Interviewer: The target is a DUF3783 domain-containing protein from Clostridia: MLDNNKCILVYNVPERELNILKEEGIKLLEISSEMVEMTVKDILNGLKFETFNSNPRRESVILFNNFSDEELKETIRSIRQKFKGGILATVTPISMEWKFNYLVEHLIEEREWYLKQQKGRSQSE

The starting nanobody, numbered sequentially along its chain, is: DVQLVESGGGLVNPGGSLRLSCAASGRSVSSLIMGWFRQAPGKEREFVVAILPSGTTLDAVSLEGRFTISRDNAKNTVYLQINSLRPEDTAVYYCASREPGLLVDYLKDTLYAYWGQGTLVTVSS

A model of the two together, with the target as the first chain:
């Protein structure tokens, strides 16, 4: 029996990876490009309505909601044995109040910051 | 800024054990995600193990539980215990750290901002 609060939100995840995630036995909530200006909270509450965004992000995003650290580590370990794609992130009480697109932009900026740190160190700039 | 210094590497016989140390400064190790990575000659850098601020640990499945991370907050140091050493464990071992945050891909080295210079472990026959 699935915990109604524990779920994985998926956005732009290719069908092969989506099927792998389904095997985890955890409720999946699919986010379409029409939903990207909804808040994460509204999506978690089961709402689905059309919003406008002229340039939705194309990145694959996988969000973990209401996972303990132990559950999260086991799930990520399992996922990364099977595929490497997608941005893996958690939903927090703060970020659930954000529009989904804003959250995705934040995640991409955080990832790019880390990549710049790596290149900066390599280049000795 | 976090500074990390590894120590404890050396030459060991197959089947032996070794403990590596990573002394941290600038931040408390209990407030960070701390990890160990390794790079064998001619190979890509790979994830070994990480510890979360909560104390939860995550290891690479391929390493069969032979690698254990621990943390001594009073000394601001993390350790890597390596058991049942094999010649394929020969590598430079790196301590790394990253901020806790929304991105939860703990195995991905590009999401770790601070790195030590590494310590060499050689397993001979």
């Amino acid at each position: 029996m699935l915990d109604n609060n524990k779920c994985i939100l998926v956005y732009n995840v290719p069908e092969r990876e989506l099927n792998i995630l389904k095997e985890e036995g955890i409720k999946l909530l699919e986010i379409s490009s029409e939903m990207v200006e909804m808040t994460v909270k509204d999506i978690l509450n089961g709402l689905k309505f059309e919003t406008f965004n002229s340039n939705p992000r194309r990145e694959s995003v996988i969000l973990f909601n209401n996972f303990s650290d132990e559950e999260l580590k086991e799930t990520i370990r399992s996922i990364r044995q099977k595929f490497k794609g997608g941005i893996l992130a958690t939903v927090t009480p703060i970020s659930m109040e954000w529009k989904f697109n804003y959250l995705v932009e934040h995640l991409i900026e955080e990832r790019e910051w880390y990549l710049k740190q790596q290149k900066g160190r390599s280049q000795s700039e | 800024d976090v500074q990390l210094v590894e120590s404890g590497g050396g030459l060991v016989n197959p089947g032996g054990s070794l403990r590596l140390s990573c002394a941290a400064s600038g931040r408390s190790v209990s407030s960070l995600i701390m990890g160990w990575f390794r790079q064998a000659p001619g190979k890509e850098r790979e994830f070994v193990v990480a510890i979360l601020p909560s104390g939860t640990t995550l290891d690479a499945v391929s390493l069969e539980g032979r690698f254990t991370i621990s943390r001594d907050n009073a000394k601001n140091t993390v350790y890597l215990q390596i058991n049942s050493l094999r010649p394929e464990d020969t590598a430079v071992y790196y301590c790394a750290s990253r901020e806790p945050g929304l991105l939860v891909d703990y195995l991905k080295d590009t999401l770790y901002a601070y790195w030590g210079q590494g310590t060499l472990v050689t397993v001979s026959s």

Designer: Every structure and binding effect here is computed, not measured.

Interviewer: Is the predicted effect of the nanobody swap Leu103Val on affinity positive, negative or null?

Designer: Negative, so the starting design remains our reference. In CDR3, leucine lies against the target's Leu107, Glu110 and Arg111. Valine keeps the first two and touches Ile87, but loses Arg111, perhaps because it is shorter.

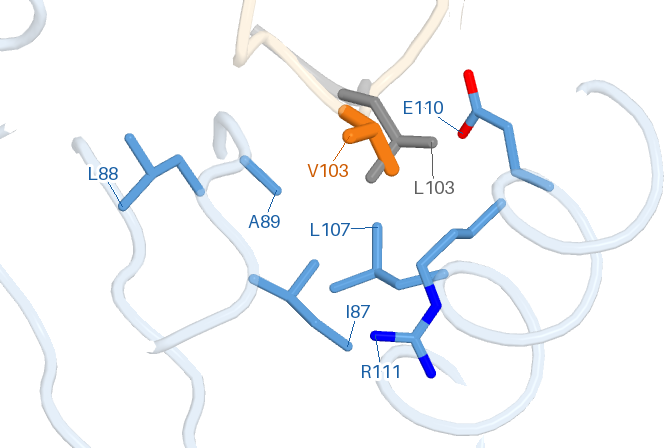
Leu103Val near target Ile87, Leu107, Glu110 and Arg111, with the old side chain gray, the new one orange and target residues blue. Only one of the repeated predictions is pictured each time, with dashes for its possible hydrogen bonds; some don't hold up in repeat predictions, and the text doesn't count them.

Interviewer: Suppose I order Asp105Gln. Should it bind better or worse than the reference?

Designer: Far worse, by prediction. This CDR3 aspartate forms a salt bridge with target Arg80 and rests against target Leu88. The candidate cannot be placed reliably, plausibly because neutral glutamine gives up that charge pairing.

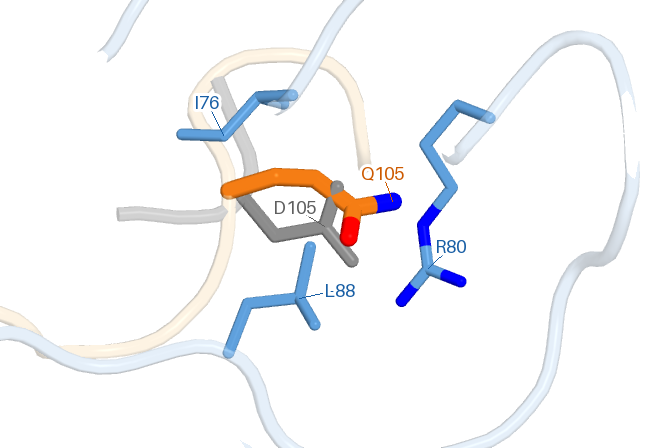
Asp105Gln laid onto the reference pose, near target Ile76, Arg80 and Leu88.

Interviewer: Does Gly101Leu/Tyr106Val reduce affinity?

Designer: Yes, predicted affinity falls sharply. In CDR3, Gly101 only grazes the target's Thr90 and Glu110, while Tyr106 covers its Leu72 and Ile76. No dependable binding geometry emerges. Leucine might restrict a turn that needs glycine, or valine might leave a gap, but the two can't be separated.

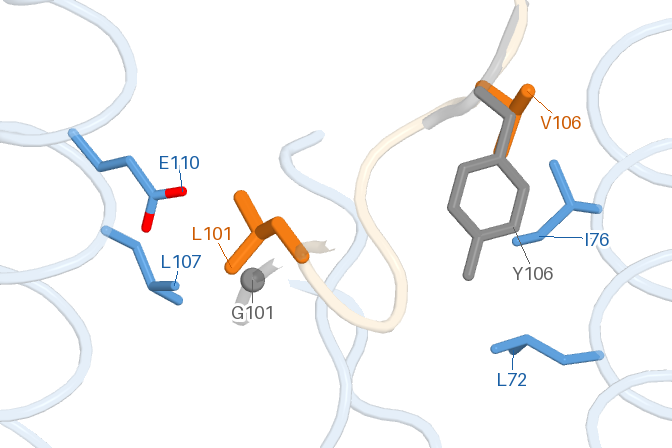
Gly101Leu/Tyr106Val overlaid on the reference pose, beside target Leu72, Ile76, Leu107 and Glu110.

Interviewer: Would you expect Leu103Phe/Leu111Arg to loosen the nanobody's hold?

Designer: Yes, I'd expect a much looser hold, and the modelled placement is uncertain. Both CDR3 leucines touch target Arg111, and Leu111 also meets target Tyr114. The ring could crowd its site, or the new arginine could repel the target's.

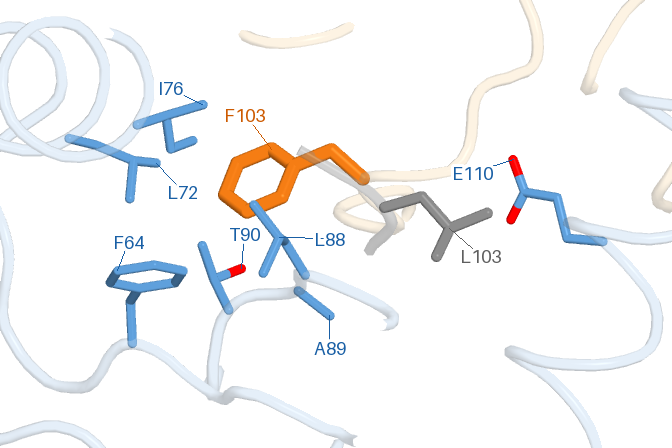
Leu103Phe, with target Phe64, Leu88, Ala89, Thr90 and Glu110.

Interviewer: If I drop Ser28Thr/Thr56Val from the panel, do I miss a better binder?

Designer: Yes, it's predicted to bind better and becomes the reference. Position 28 in CDR1 makes no lasting target contact with either residue. At 56 in CDR2, valine touches the target's Asp69, Glu70 and Lys73, as threonine does. Replacing a hydroxyl with a methyl may suit their side-chain carbons, though this pair alone can't assign credit.

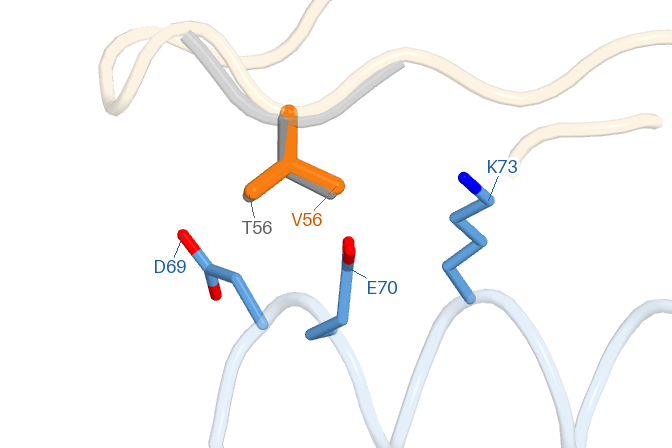
Thr56Val against target Asp69, Glu70 and Lys73.

Interviewer: Compared with that reference, does Leu102Tyr improve binding?

Designer: No, computed binding declines steeply. This CDR3 leucine shares a backbone hydrogen bond with target Thr90 and nestles against the target's Trp98 and Leu107. Tyrosine keeps all that, reaches the target's Thr92 and His106, and adds a backbone hydrogen bond to its Glu110. Those gains don't explain the decline; the larger ring may fit only under strain.

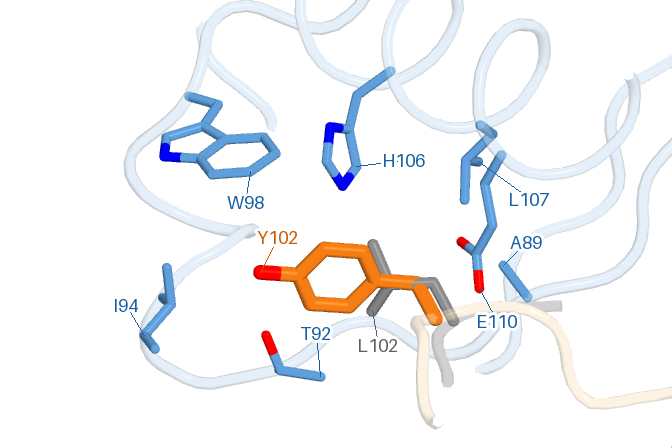
Leu102Tyr among target Thr92, Trp98, His106, Leu107 and Glu110.

Interviewer: Is the effect of Leu58Asn/Tyr112Phe positive, negative or null?

Designer: Strongly negative in the prediction. Leu58 in CDR2 leans on target Lys73, and Tyr112 in CDR3 has a backbone hydrogen bond to target Gln118. The candidate finds no trustworthy position. Phenylalanine could in principle keep that bond, while asparagine removes nonpolar surface, but either swap could be responsible.

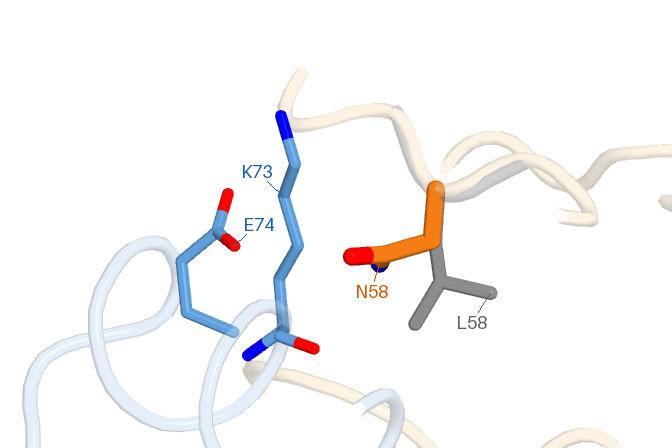
Leu58Asn superimposed on the reference pose, by target Lys73 and Glu74.

Interviewer: I'm deciding whether to order Pro100Glu. Better or worse?

Designer: Better; predicted binding improves, and this is the new reference. The CDR3 proline has no consistent target contact. Glutamate sits near target Asp69, another negative charge, and the salt bridge from nanobody Arg98 to target Glu110 disappears. The contacts don't explain the gain. Removing proline might let the loop settle more comfortably.

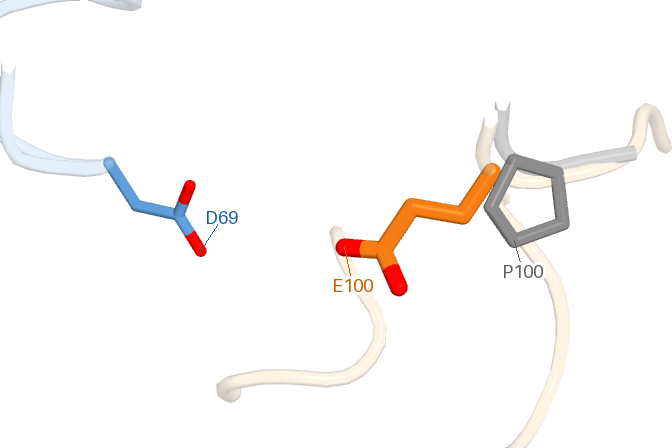
Pro100Glu near target Asp69.

Interviewer: Does Ala113Tyr reduce affinity?

Designer: Yes, it's predicted to. This CDR3 alanine sits against the target's Trp113 and Tyr114. Tyrosine retains both, extends to the target's Arg121 and hydrogen-bonds to its Gln117. The extra contacts don't account for the loss, though a small residue may sit more easily against this helix.

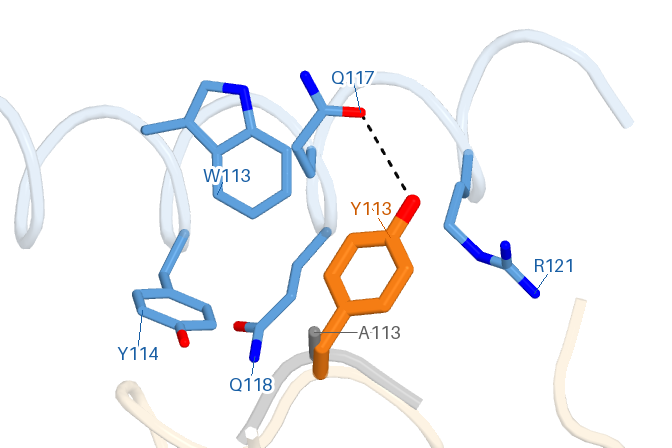
Ala113Tyr beside target Trp113, Tyr114, Gln117 and Arg121.

Interviewer: Would Tyr106Phe loosen the hold?

Designer: No, the modelled hold is about the same, so tyrosine stays. Both rings contact target Ile76, which suggests the hydroxyl contributes little.

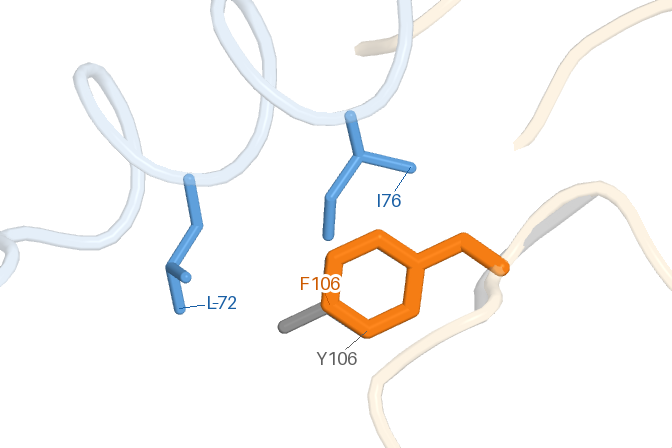
Tyr106Phe next to target Leu72 and Ile76.

Interviewer: Would leaving out Val56Thr mean missing a better binder?

Designer: No, predicted binding declines. Valine touches the target's Asp69, Glu70 and Lys73, whereas threonine here keeps only Lys73. This reversal isolates position 56 and supports valine as a contributor to the earlier gain, probably through better nonpolar contact.

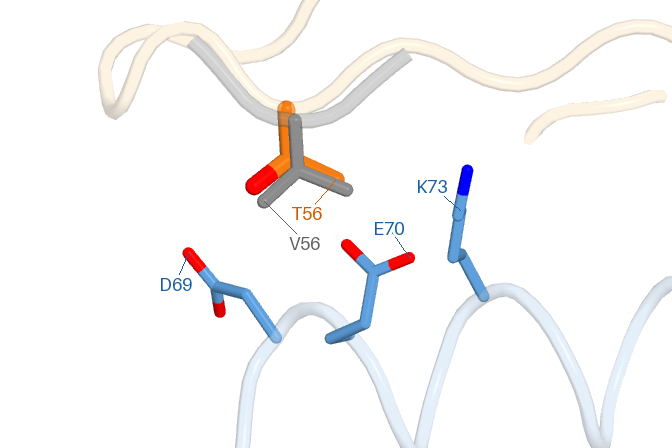
Val56Thr alongside target Asp69, Glu70 and Lys73.

Interviewer: Does Arg98Met improve on the reference?

Designer: No, it's computed to bind far worse. Arg98 in CDR3 lies against target Tyr114, and methionine makes no stable contact. The nanobody's Glu99 and Leu111 lose that tyrosine too, so arginine may organize this part of the loop.

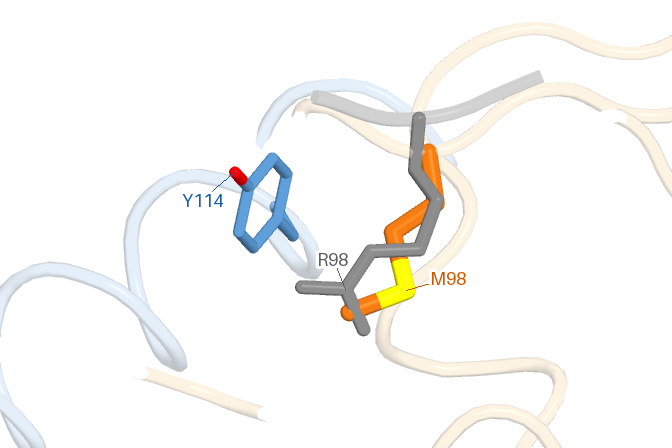
Arg98Met near target Tyr114.

Interviewer: What is the effect of Asp105Asn/Leu111Val: positive, negative or null?

Designer: Negative, with a large predicted loss. Asparagine hydrogen-bonds to the target backbone at Gly86 and Leu88 but forfeits the salt bridge to target Arg80. Valine loses target Arg111 and only brushes target Tyr114. Either could hurt, though the result fits the glutamine candidate's suggestion that 105 needs its charge.

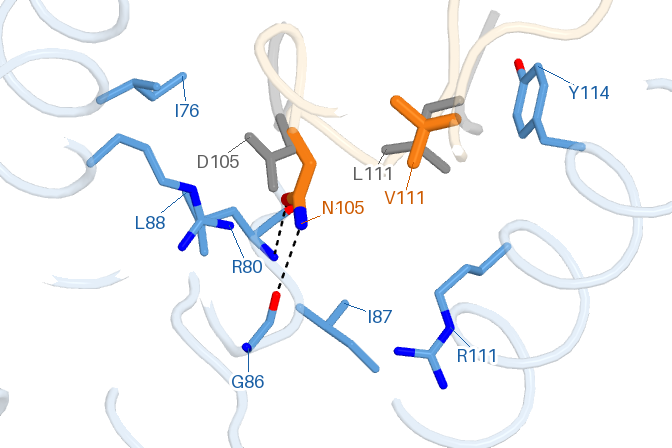
Asp105Asn/Leu111Val with target Arg80, Gly86, Leu88, Arg111 and Tyr114.

Interviewer: If I order Leu58Pro/Asp109Pro, should it bind better or worse?

Designer: Neither; the prediction is about level, and the reference stands. Pro58 keeps leucine's contact with target Lys73. In CDR3, Pro109 makes a backbone hydrogen bond to target Gln118, which aspartate scarcely reaches. Elsewhere, nanobody Arg98 regains its salt bridge to target Glu110, while nanobody Thr57 loses its bond to target Lys73. Gains and losses may cancel.

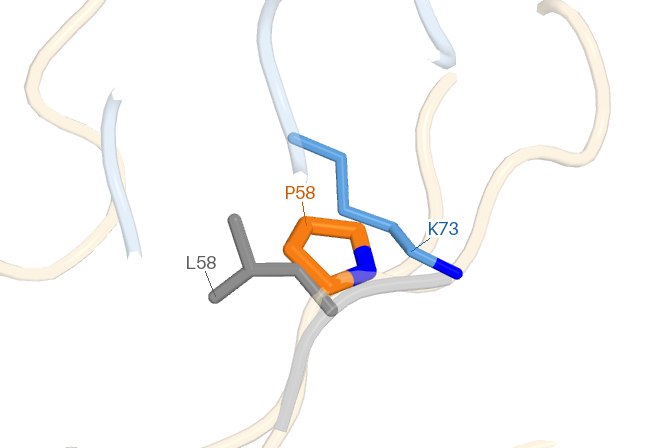
Leu58Pro against target Lys73.

Interviewer: Does Val56Lys/Leu58Asp reduce affinity?

Designer: Yes, greatly, according to the prediction. Asp58 keeps the contact with target Lys73 and gains a salt bridge to target Arg77, but Lys56 gives up valine's close fit and hardly reaches target Asp69. The nanobody's Leu52, Ser54 and Thr57 also lose contacts. Together, the charges seem to unseat CDR2, however complementary they look.

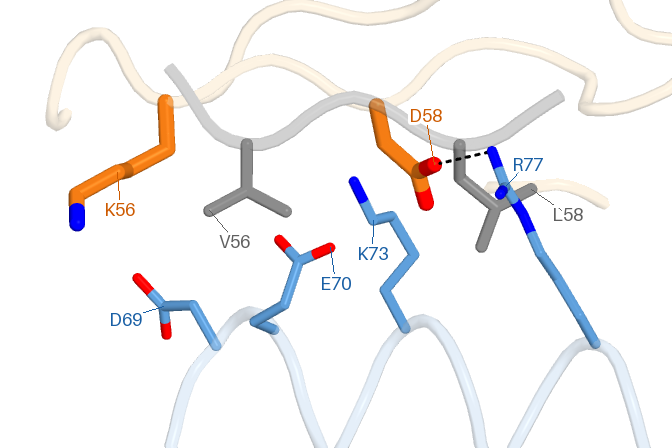
Val56Lys/Leu58Asp facing target Asp69, Glu70, Lys73 and Arg77.

Interviewer: Would you expect Leu107Asn to loosen the hold?

Designer: Yes, it loosens in the model. This CDR3 leucine only skims the target's Ile76 and Arg80, and asparagine makes no regular contact. Yet nanobody Tyr106 loses target Ile76, and nanobody Leu102 loses target Trp98. The leucine may support the loop's shape.

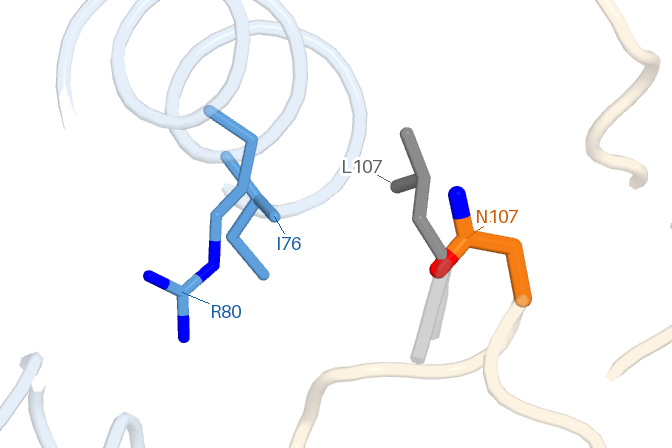
Leu107Asn near target Ile76 and Arg80.

Interviewer: I'm tempted to drop Leu103Trp/Asp109Glu. Would I miss a better binder?

Designer: No, its predicted binding is far weaker. Tryptophan keeps leucine's contacts, adds target Ile87 and hydrogen-bonds to the backbone of target Leu107. Glu109 gains a backbone hydrogen bond to target Gln118. These contacts don't explain the loss. Crowding at 103 would fit the phenylalanine candidate too, but neither ring appears as a lone swap.

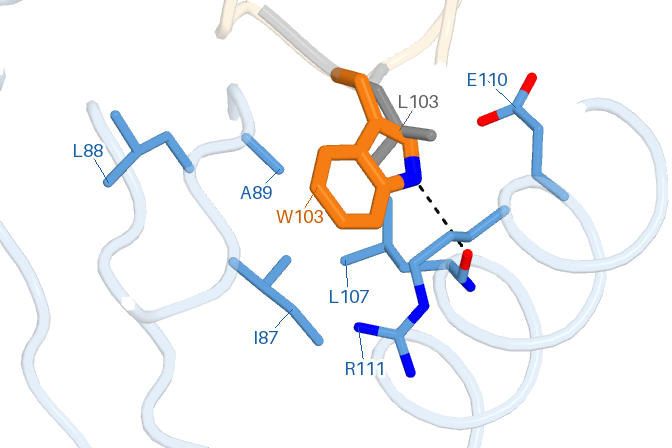
Leu103Trp among target Ile87, Leu107, Glu110 and Arg111.

Interviewer: Compared with the reference, does Glu99Thr improve binding?

Designer: No, predicted binding is on a par, so glutamate stays. This CDR3 residue hydrogen-bonds to target Tyr114 through its backbone, and threonine also bonds to that tyrosine. The charge seems dispensable.

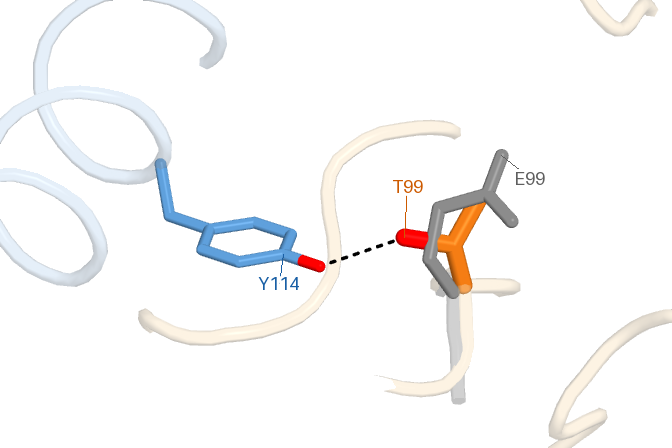
Glu99Thr beside target Tyr114.

Interviewer: Which design comes out best overall?

Designer: The one carrying Ser28Thr/Thr56Val/Pro100Glu. It is predicted to bind far better than the start, with a confidently modelled interface.

Its sequence is: DVQLVESGGGLVNPGGSLRLSCAASGRTVSSLIMGWFRQAPGKEREFVVAILPSGVTLDAVSLEGRFTISRDNAKNTVYLQINSLRPEDTAVYYCASREEGLLVDYLKDTLYAYWGQGTLVTVSS

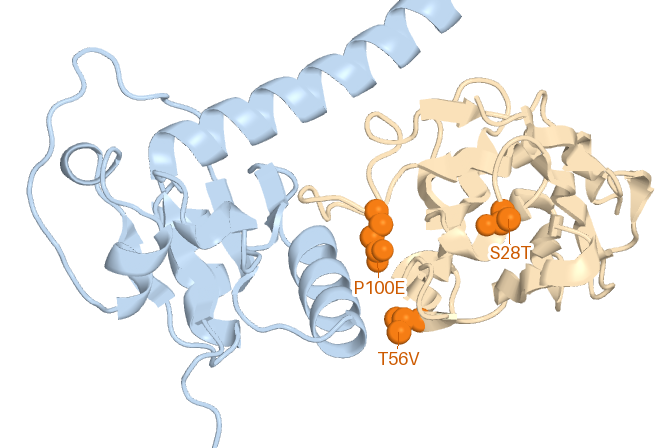
The whole final complex, with the target pale blue, the nanobody pale orange and side chains that differ from the start as orange spheres.

Interviewer: So what does this target want from a binder?

Designer: The predictions favor a CDR3 that pairs with the target's strand, through backbone bonds from Leu102 to target Thr90 and from Val104 to target Leu88. Val104, never varied, fills a hydrophobic patch including the target's Phe64, Leu72 and Ile76. Around it, they favor leucines at 102, 103 and 107, aspartate at 105 facing target Arg80, and either aromatic ring tried at 106.

Against the helix bearing target Tyr114, they favor Arg98 and a small Ala113, and probably Leu111. Glutamate beats proline at 100, for unclear reasons. In CDR2, they favor valine at 56, alongside the unchanged Ser54 bonding to target Asp69 and Asp59 pairing with target Arg77.

They argue against neutralizing 98 or 105, charging 56 and 58 together, and putting large rings at 102, 113 and possibly 103. On this surface, extra contacts from bulkier side chains repeatedly come with weaker predicted binding.